Fitting a nanobody to a bacterial DUF4326 protein

The surface this nanobody covered was mostly loop, with a short run of helix alongside. It belonged to a bacterial DUF4326 domain-containing protein, and it offered nonpolar side chains to lean against, backbone groups open to hydrogen bonding and a scattering of charges.

The target sequence: MPERIQLRRTKGWRKPEGAIVVTRGTKWGNPFVITHVVPTEWWVMDVKYADATSAHEASVDRYREYLPTVPDLDVTELAGHDLACWCPLDQPCHADVLLELANGGAS

The starting nanobody: EVQLVESGGGLVQPGGSLTLSCAASGFTFERYSMAWYRQAPGKKRELVAYILIDGTTLYMKSVKGRFTISRDNAKNSVYLQMNSLRAEDTAVYYCAAIEDDDGYAYWGQGTLVTVSS

This is the structural model for those sequences.
């Protein structure tokens, strides 16, 4: 089953073969970014959130609404591939949306 | 200090054209993806166009074919060419710089575009 992979910067770590990077450097990146004003303030676009988890949840919700509005983003390209992003595996990530949409409707 | 300063907004008739500019300072411009967002009265802020570090561009469906995003790394600037403007394009347009591996972004203060029918 395709799964989310956390990218690491540790020595010797390598991305598994066949995994697709969905970070902000790619077309799959989440444009509903968290704005960091000060270390204790978490903003998604123009809305402030209580903590990092709340902000990540909101950003992911916006990403889910956004995908169908961009015709050049075809999630079927991702079917069957693990998806790699920097987000900790215990936090919400837009890669979860991509996994669901690319694989959940196919069978 | 990071600054993004938008310019080029104004009043234009339907079918007209405008070019928005965004001048950036305080960060390594060529290491950031750049985007234009807009927010119409009573609506959520939405992505309009996005240009990645490698030059890949993405557009929302309603503007694809009419708007063109571009960047000039030598001038630390990003542009939005808006053609065939419609009343529904009326909004405040915001420039954003998006850090590619940390999930943070910087925002400009916005420039108003009004398309009067």
């Amino acid at each position: 089953m395709p799964e989310r992979i956390q990218l690491r910067r540790t020595k010797g770590w390598r991305k598994p073969e066949g995994a697709i990077v969905v970070t902000r450097g790619t077309k799959w990146g989440n444009p509903f970014v968290i704005t960091h004003v000060v270390p204790t303030e978490w903003w998604v676009m123009d809305v402030k959130y209580a903590d990092a988890t709340s902000a990540h949840e909101a950003s992911v919700d916006r990403y889910r609404e956004y995908l169908p509005t961009v015709p050049d983003l075809d999630v079927t390209e991702l079917a069957g591939h693990d998806l790699a992003c920097w987000c900790p595996l215990d936090q919400p990530c837009h890669a979860d949306v991509l996994l669901e949409l690319a694989n959940g409707g196919a069978s | 200090e990071v600054q993004l300063v938008e310019s080029g907004g104004g009043l234009v008739q339907p079918g007209g054209s405008l070019t928005l500019s965004c001048a950036a300072s305080g960060f390594t411009f060529e290491r950031y993806s750049m985007a234009w967002y807009r927010q119409a009265p009573g609506k959520k802020r939405e992505l309009v166009a996005y240009i990645l570090i490698d030059g890949t561009t993405l557009y929302m469906k309603s503007v694809k074919g009419r708007f063109t995003i571009s960047r000039d790394n030598a001038k630390n600037s990003v542009y939005l060419q808006m053609n065939s403007l419609r009343a529904e394009d009326t909004a405040v347009y915001y420039c954003a710089a998006i850090e590619d591996d940390d999930g943070y972004a910087y925002w400009g203060q916005g420039t108003l575009v009004t398309v009067s029918s």

Residues are numbered sequentially along each chain, without an antibody numbering scheme. Every structure and outcome here was computed, and none was checked by experiment.

Much of the starting interface came from the binder's framework. Its Y37, R45 and W107 gathered around target M45, and its L47 lay against target P31 and Y66. In CDR2, the second of the binder's three variable loops, L52 met target T26 and K27, while L58 nestled among target K27, V70 and L73. The binder's CDR3 loop ran past target R24. Each variant applied one or more swaps to the incumbent, the best design up to that point.

D100->L + G103->D + Y104->R, all in CDR3, came out ahead of the start in the prediction. Binder position 100 traded a backbone hydrogen bond with target R24 for packing against it, and the new D103 formed a salt bridge to that arginine, where glycine had offered only backbone. Position 104 stayed at the fringe. An arginine has both a greasy stem and a charged tip, so leucine and aspartate plausibly suited it together, though no swap was tested alone. This became the incumbent.

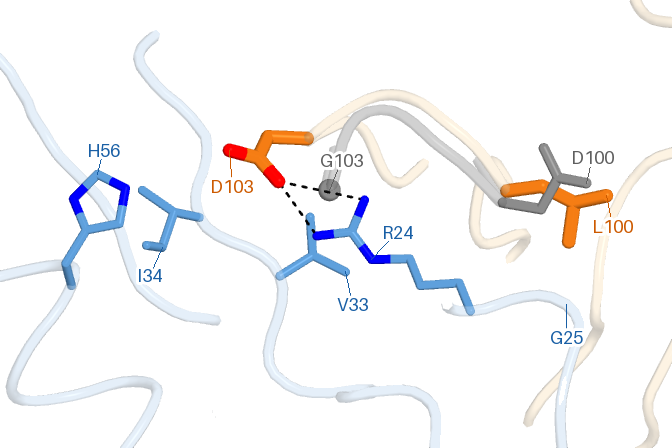
G103->D and D100->L near target R24, V33 and I34, with old side chains in gray, new ones in orange and target residues in blue. Throughout, dashed lines are the polar contacts of just the one model drawn; the text goes by what most predictions agree on, which may be fewer bonds.

I98->R + A105->W was strongly disfavored by the calculation. Binder I98 had rested against target R24, P31 and V33, and binder A105 against that same valine. The variant could not be placed reliably, so crowding or repulsion from target R24 could only be guessed at.

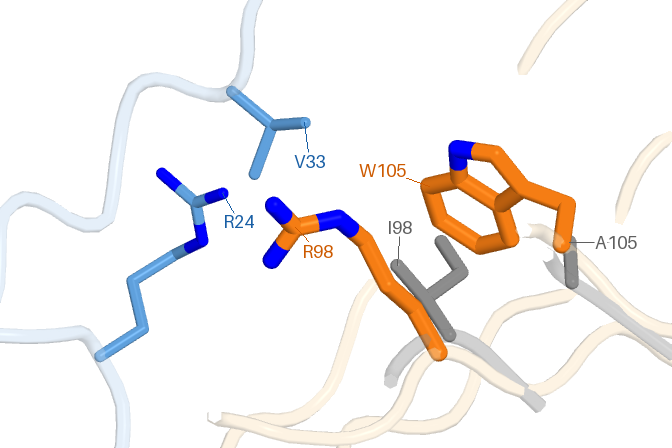
I98->R and A105->W near target R24 and V33, with the old binder laid onto the new pose.

D101->Y + D102->Y was predicted to bind better, and both tyrosines were kept. Binder position 101 still only grazed the target, and position 102 held its backbone hydrogen bond to target R24. Some contacts elsewhere disappeared, so the interface offered no clear explanation for the gain.

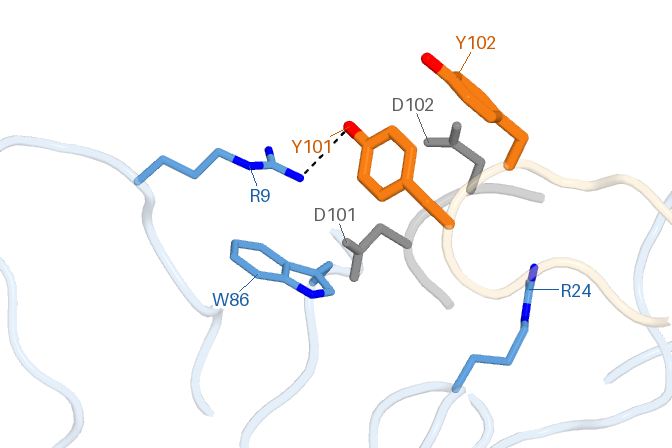
D101->Y and D102->Y beside target R9, R24 and W86.

D103->N + A105->N fell far behind the incumbent in the prediction. The salt bridge from binder D103 to target R24 became a neutral hydrogen bond, while binder N105 settled against target V33. Losing the charge pair was a likely cost, but so was putting a polar amide beside a valine.

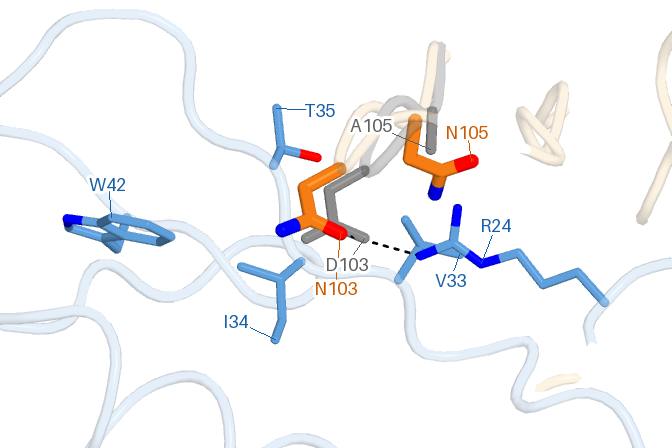
D103->N and A105->N with target R24, V33, I34 and T35.

L52->S + Y59->I, in CDR2, underperformed badly in silico. Binder L52 had leaned on target T26 and K27, whereas binder Y59 had only brushed target T69, V70 and P71. No dependable model of the new complex emerged. Serine may have been too small and polar to replace the leucine, though the other swap could also have mattered.

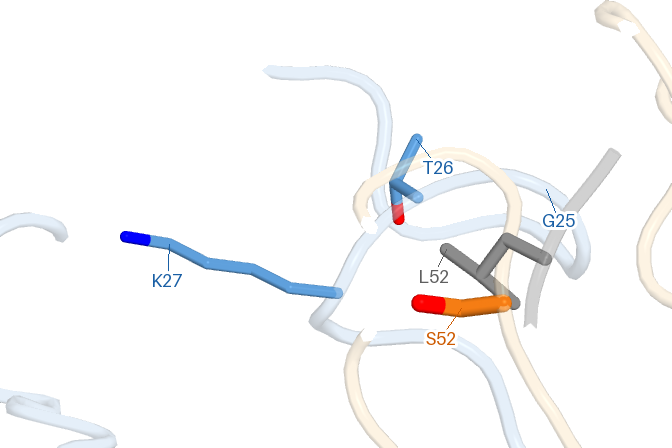
L52->S next to target G25, T26 and K27.

I53->Y was about level by the score. The tyrosine reached target G25 from a position that had lacked any consistent contact, but binder L100 lost its packing against target R24. The two effects may have cancelled, and the incumbent stayed.

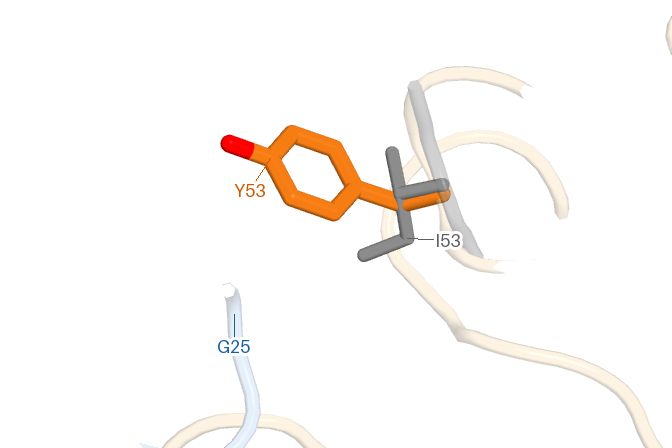
I53->Y beside target G25.

I98->S + E99->Y + L100->E was predicted to bind worse. Serine gave up the isoleucine's contact with target P31, and the new glutamate hydrogen-bonded to target T23 where leucine had lain along target R24. Binder position 99 kept its backbone bond to that arginine. The lost nonpolar packing may have outweighed new contacts with target W86 and V33.

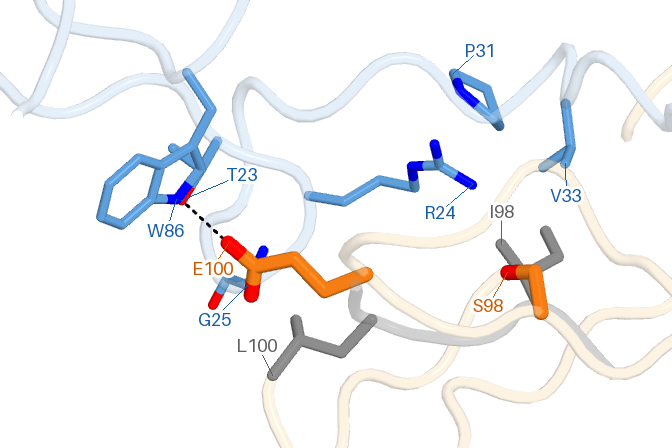
L100->E and I98->S among target T23, R24, P31 and V33.

L58->N + Y59->L + L100->F was far inferior by the score. It removed the leucine seated among target K27, V70 and L73, along with the one on target R24, and its placement was too uncertain to read new contacts. Asparagine seemed a poor match for that largely nonpolar patch, but the three swaps could not be separated.

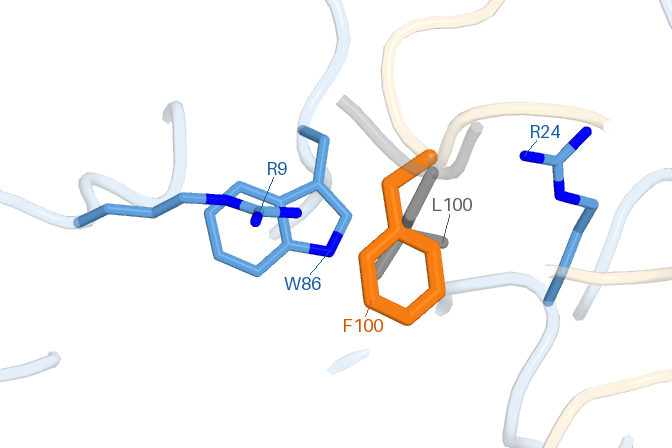
L100->F near target R9, R24 and W86, with the old binder superimposed on the new pose.

E99->D outperformed the incumbent in silico and replaced it. The swap shortened the side chain by one carbon while preserving its charge and the backbone hydrogen bond to target R24. Nearby, binder D103 gained packing against target I34, which suggested that the shorter acid let CDR3 settle more closely.

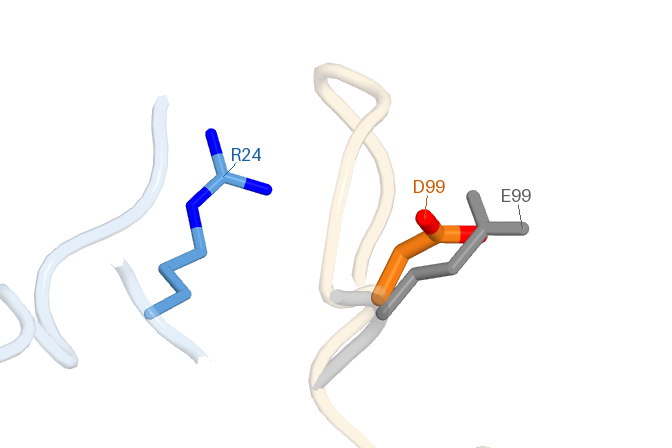
E99->D beside target R24.

L100->Y was disfavored by the calculation. The ring maintained contact with target R24 and extended to target G25, but binder D103 came away from target I34. The bulkier residue may have gained its reach by shifting the rest of the loop.

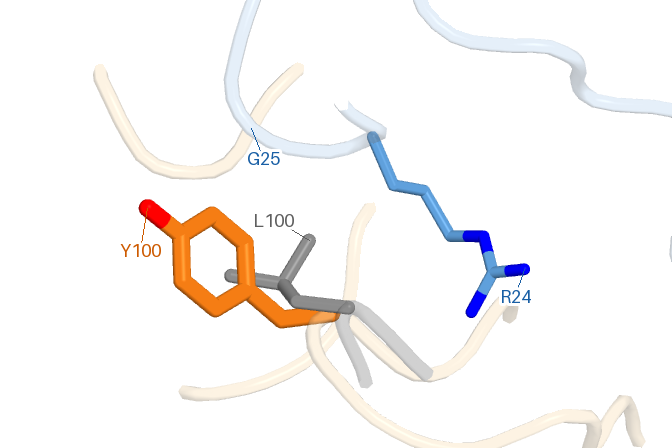
L100->Y with target R24 and G25.

L100->E + Y102->W + D103->R was predicted to bind much worse. Binder E100 gained a salt bridge to target R24 and a hydrogen bond to the backbone of target G25. However, binder R103 put a positive charge beside target R24, where aspartate had paired with it, and position 102 lost its backbone bond. Binder I98 also left target P31. Repulsion probably contributed, and a replacement salt bridge did not rescue the variant.

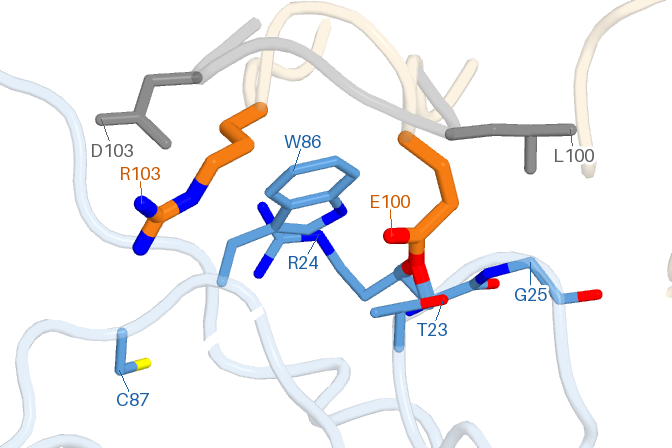
D103->R and L100->E near target R24, G25 and W86, with the old binder overlaid on the new pose.

L100->D + D103->N came out far behind in the prediction. Binder D100 still lay against target R24, but N103 again exchanged the salt bridge for a hydrogen bond and also lost target I34. Binder I98 and Y102 shed their contacts with target P31 and R24, respectively. Every variant that removed D103 had now fared badly, which pointed to its charge, although each carried other swaps.

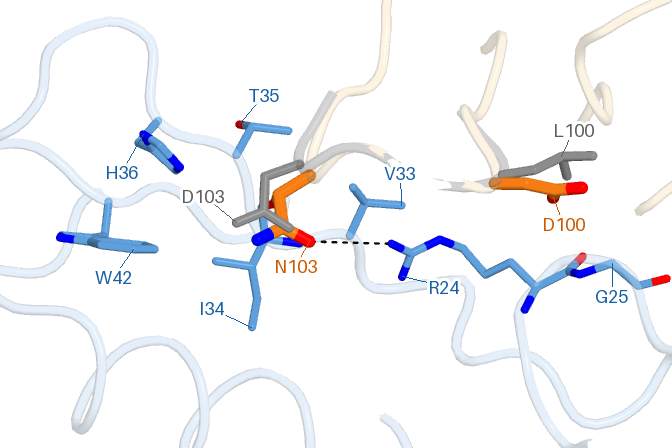
D103->N and L100->D with target R24, G25, V33 and I34.

Y101->P + Y102->S + A105->L underperformed by a wide margin in silico. The leucine reached target V33, but neither the proline nor the serine held a consistent contact. Farther away, binder Y50 and I98 came off target P31, and the salt bridge from binder R45 to target D46 broke. Such scattered losses suggested that the altered loop had changed how the whole nanobody sat.

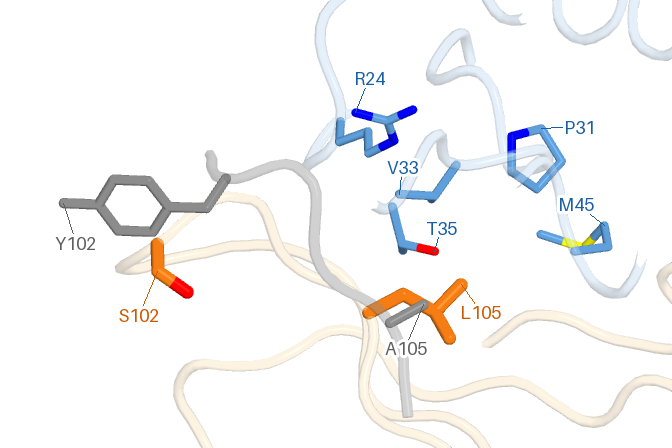
A105->L and Y102->S near target R24, P31, V33 and M45.

L58->T + I98->V was heavily disfavored by the calculation. Both swaps shortened side chains that had packed on the target, the first at its K27, V70 and L73 patch and the second at its P31. The modelled complex was unreliable, but the result hinted that at least one site needed the longer nonpolar side chain.

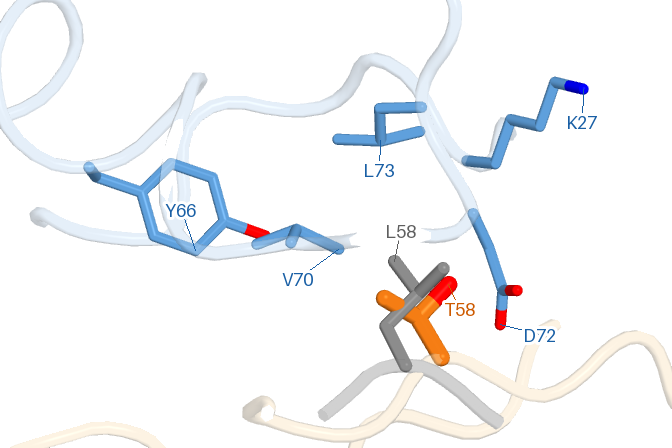
L58->T among target K27, Y66, V70 and L73.

D99->L was far inferior to the incumbent by the score. The backbone hydrogen bond to target R24 faded to a glancing contact, and binder R45 lost its salt bridge to target D46. Although position 99 bonded through its backbone, its side chain apparently influenced where that backbone lay. The bond itself did not require an acid, since tyrosine had preserved it earlier.

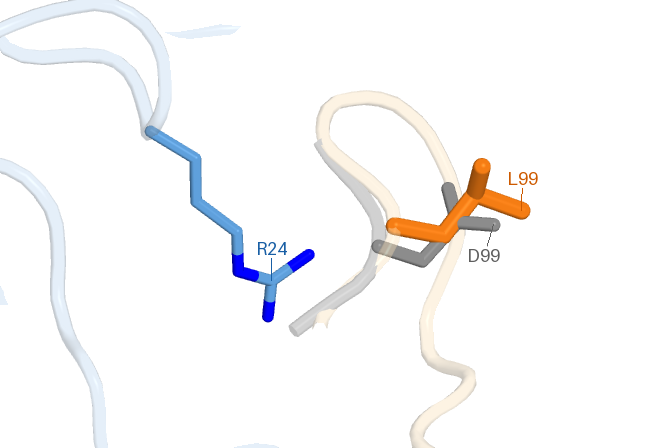
D99->L next to target R24.

S33->N, in CDR1, was favored by the calculation and was kept. Serine had only skimmed target R24, whereas the longer asparagine hydrogen-bonded to its backbone. That bond seemingly outweighed the loss of packing between binder L52 and target K27.

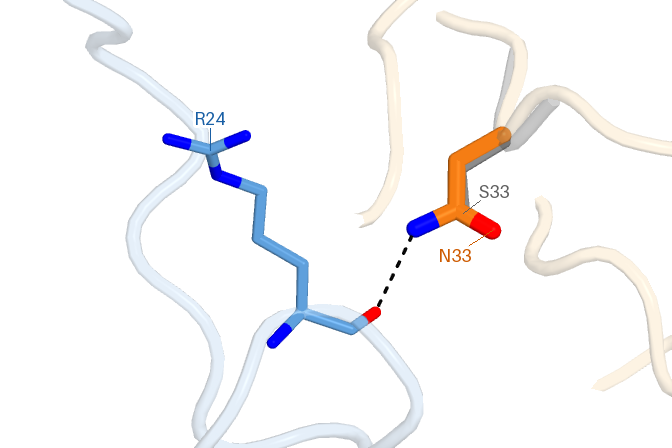
S33->N beside target R24.

That variant was the best overall, and it was predicted to bind far better than the start, with a confidently modelled interface. It carried S33->N + E99->D + D100->L + D101->Y + D102->Y + G103->D + Y104->R.

The final nanobody: EVQLVESGGGLVQPGGSLTLSCAASGFTFERYNMAWYRQAPGKKRELVAYILIDGTTLYMKSVKGRFTISRDNAKNSVYLQMNSLRAEDTAVYYCAAIDLYYDRAYWGQGTLVTVSS

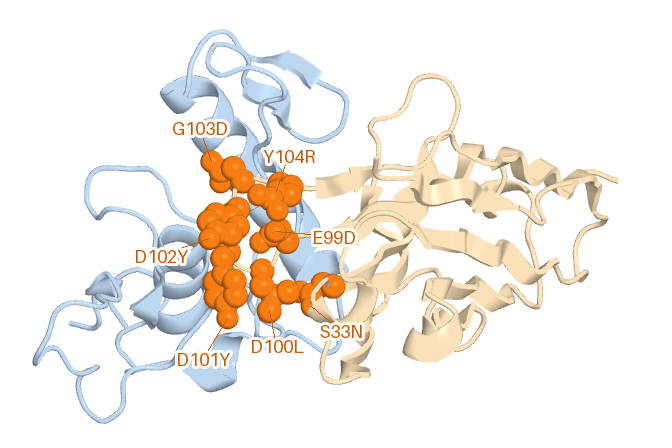
The whole final complex, with the target in pale blue, the binder in pale orange and side chains that differ from the start as orange spheres.

The predictions favored a binder that surrounded target R24. Asparagine at binder position 33 reached its backbone, while D99 and Y102 bonded to it through their own backbones. Aspartate beat both glutamate and leucine at 99, and leucine beat tyrosine at 100. Aspartate also appeared preferred at 103, where it paired with target R24 in earlier incumbents, although its clear contact in the final model was with target I34.

The favored designs also preserved a broad nonpolar footing: binder Y37 and W107 on target M45, binder L47, Y50 and I98 on target P31, binder L52 on target T26, and binder L58 against target V70 and L73. The binder's positively charged K44, R45 and K64 paired with target E65, D46 and D72, respectively. The calculation went against variants that shrank binder L52, L58 or I98, neutralized or reversed the charge at 103, or enlarged A105, though all of those swaps came in combinations. Extra contacts tended not to pay when established ones were lost along the way.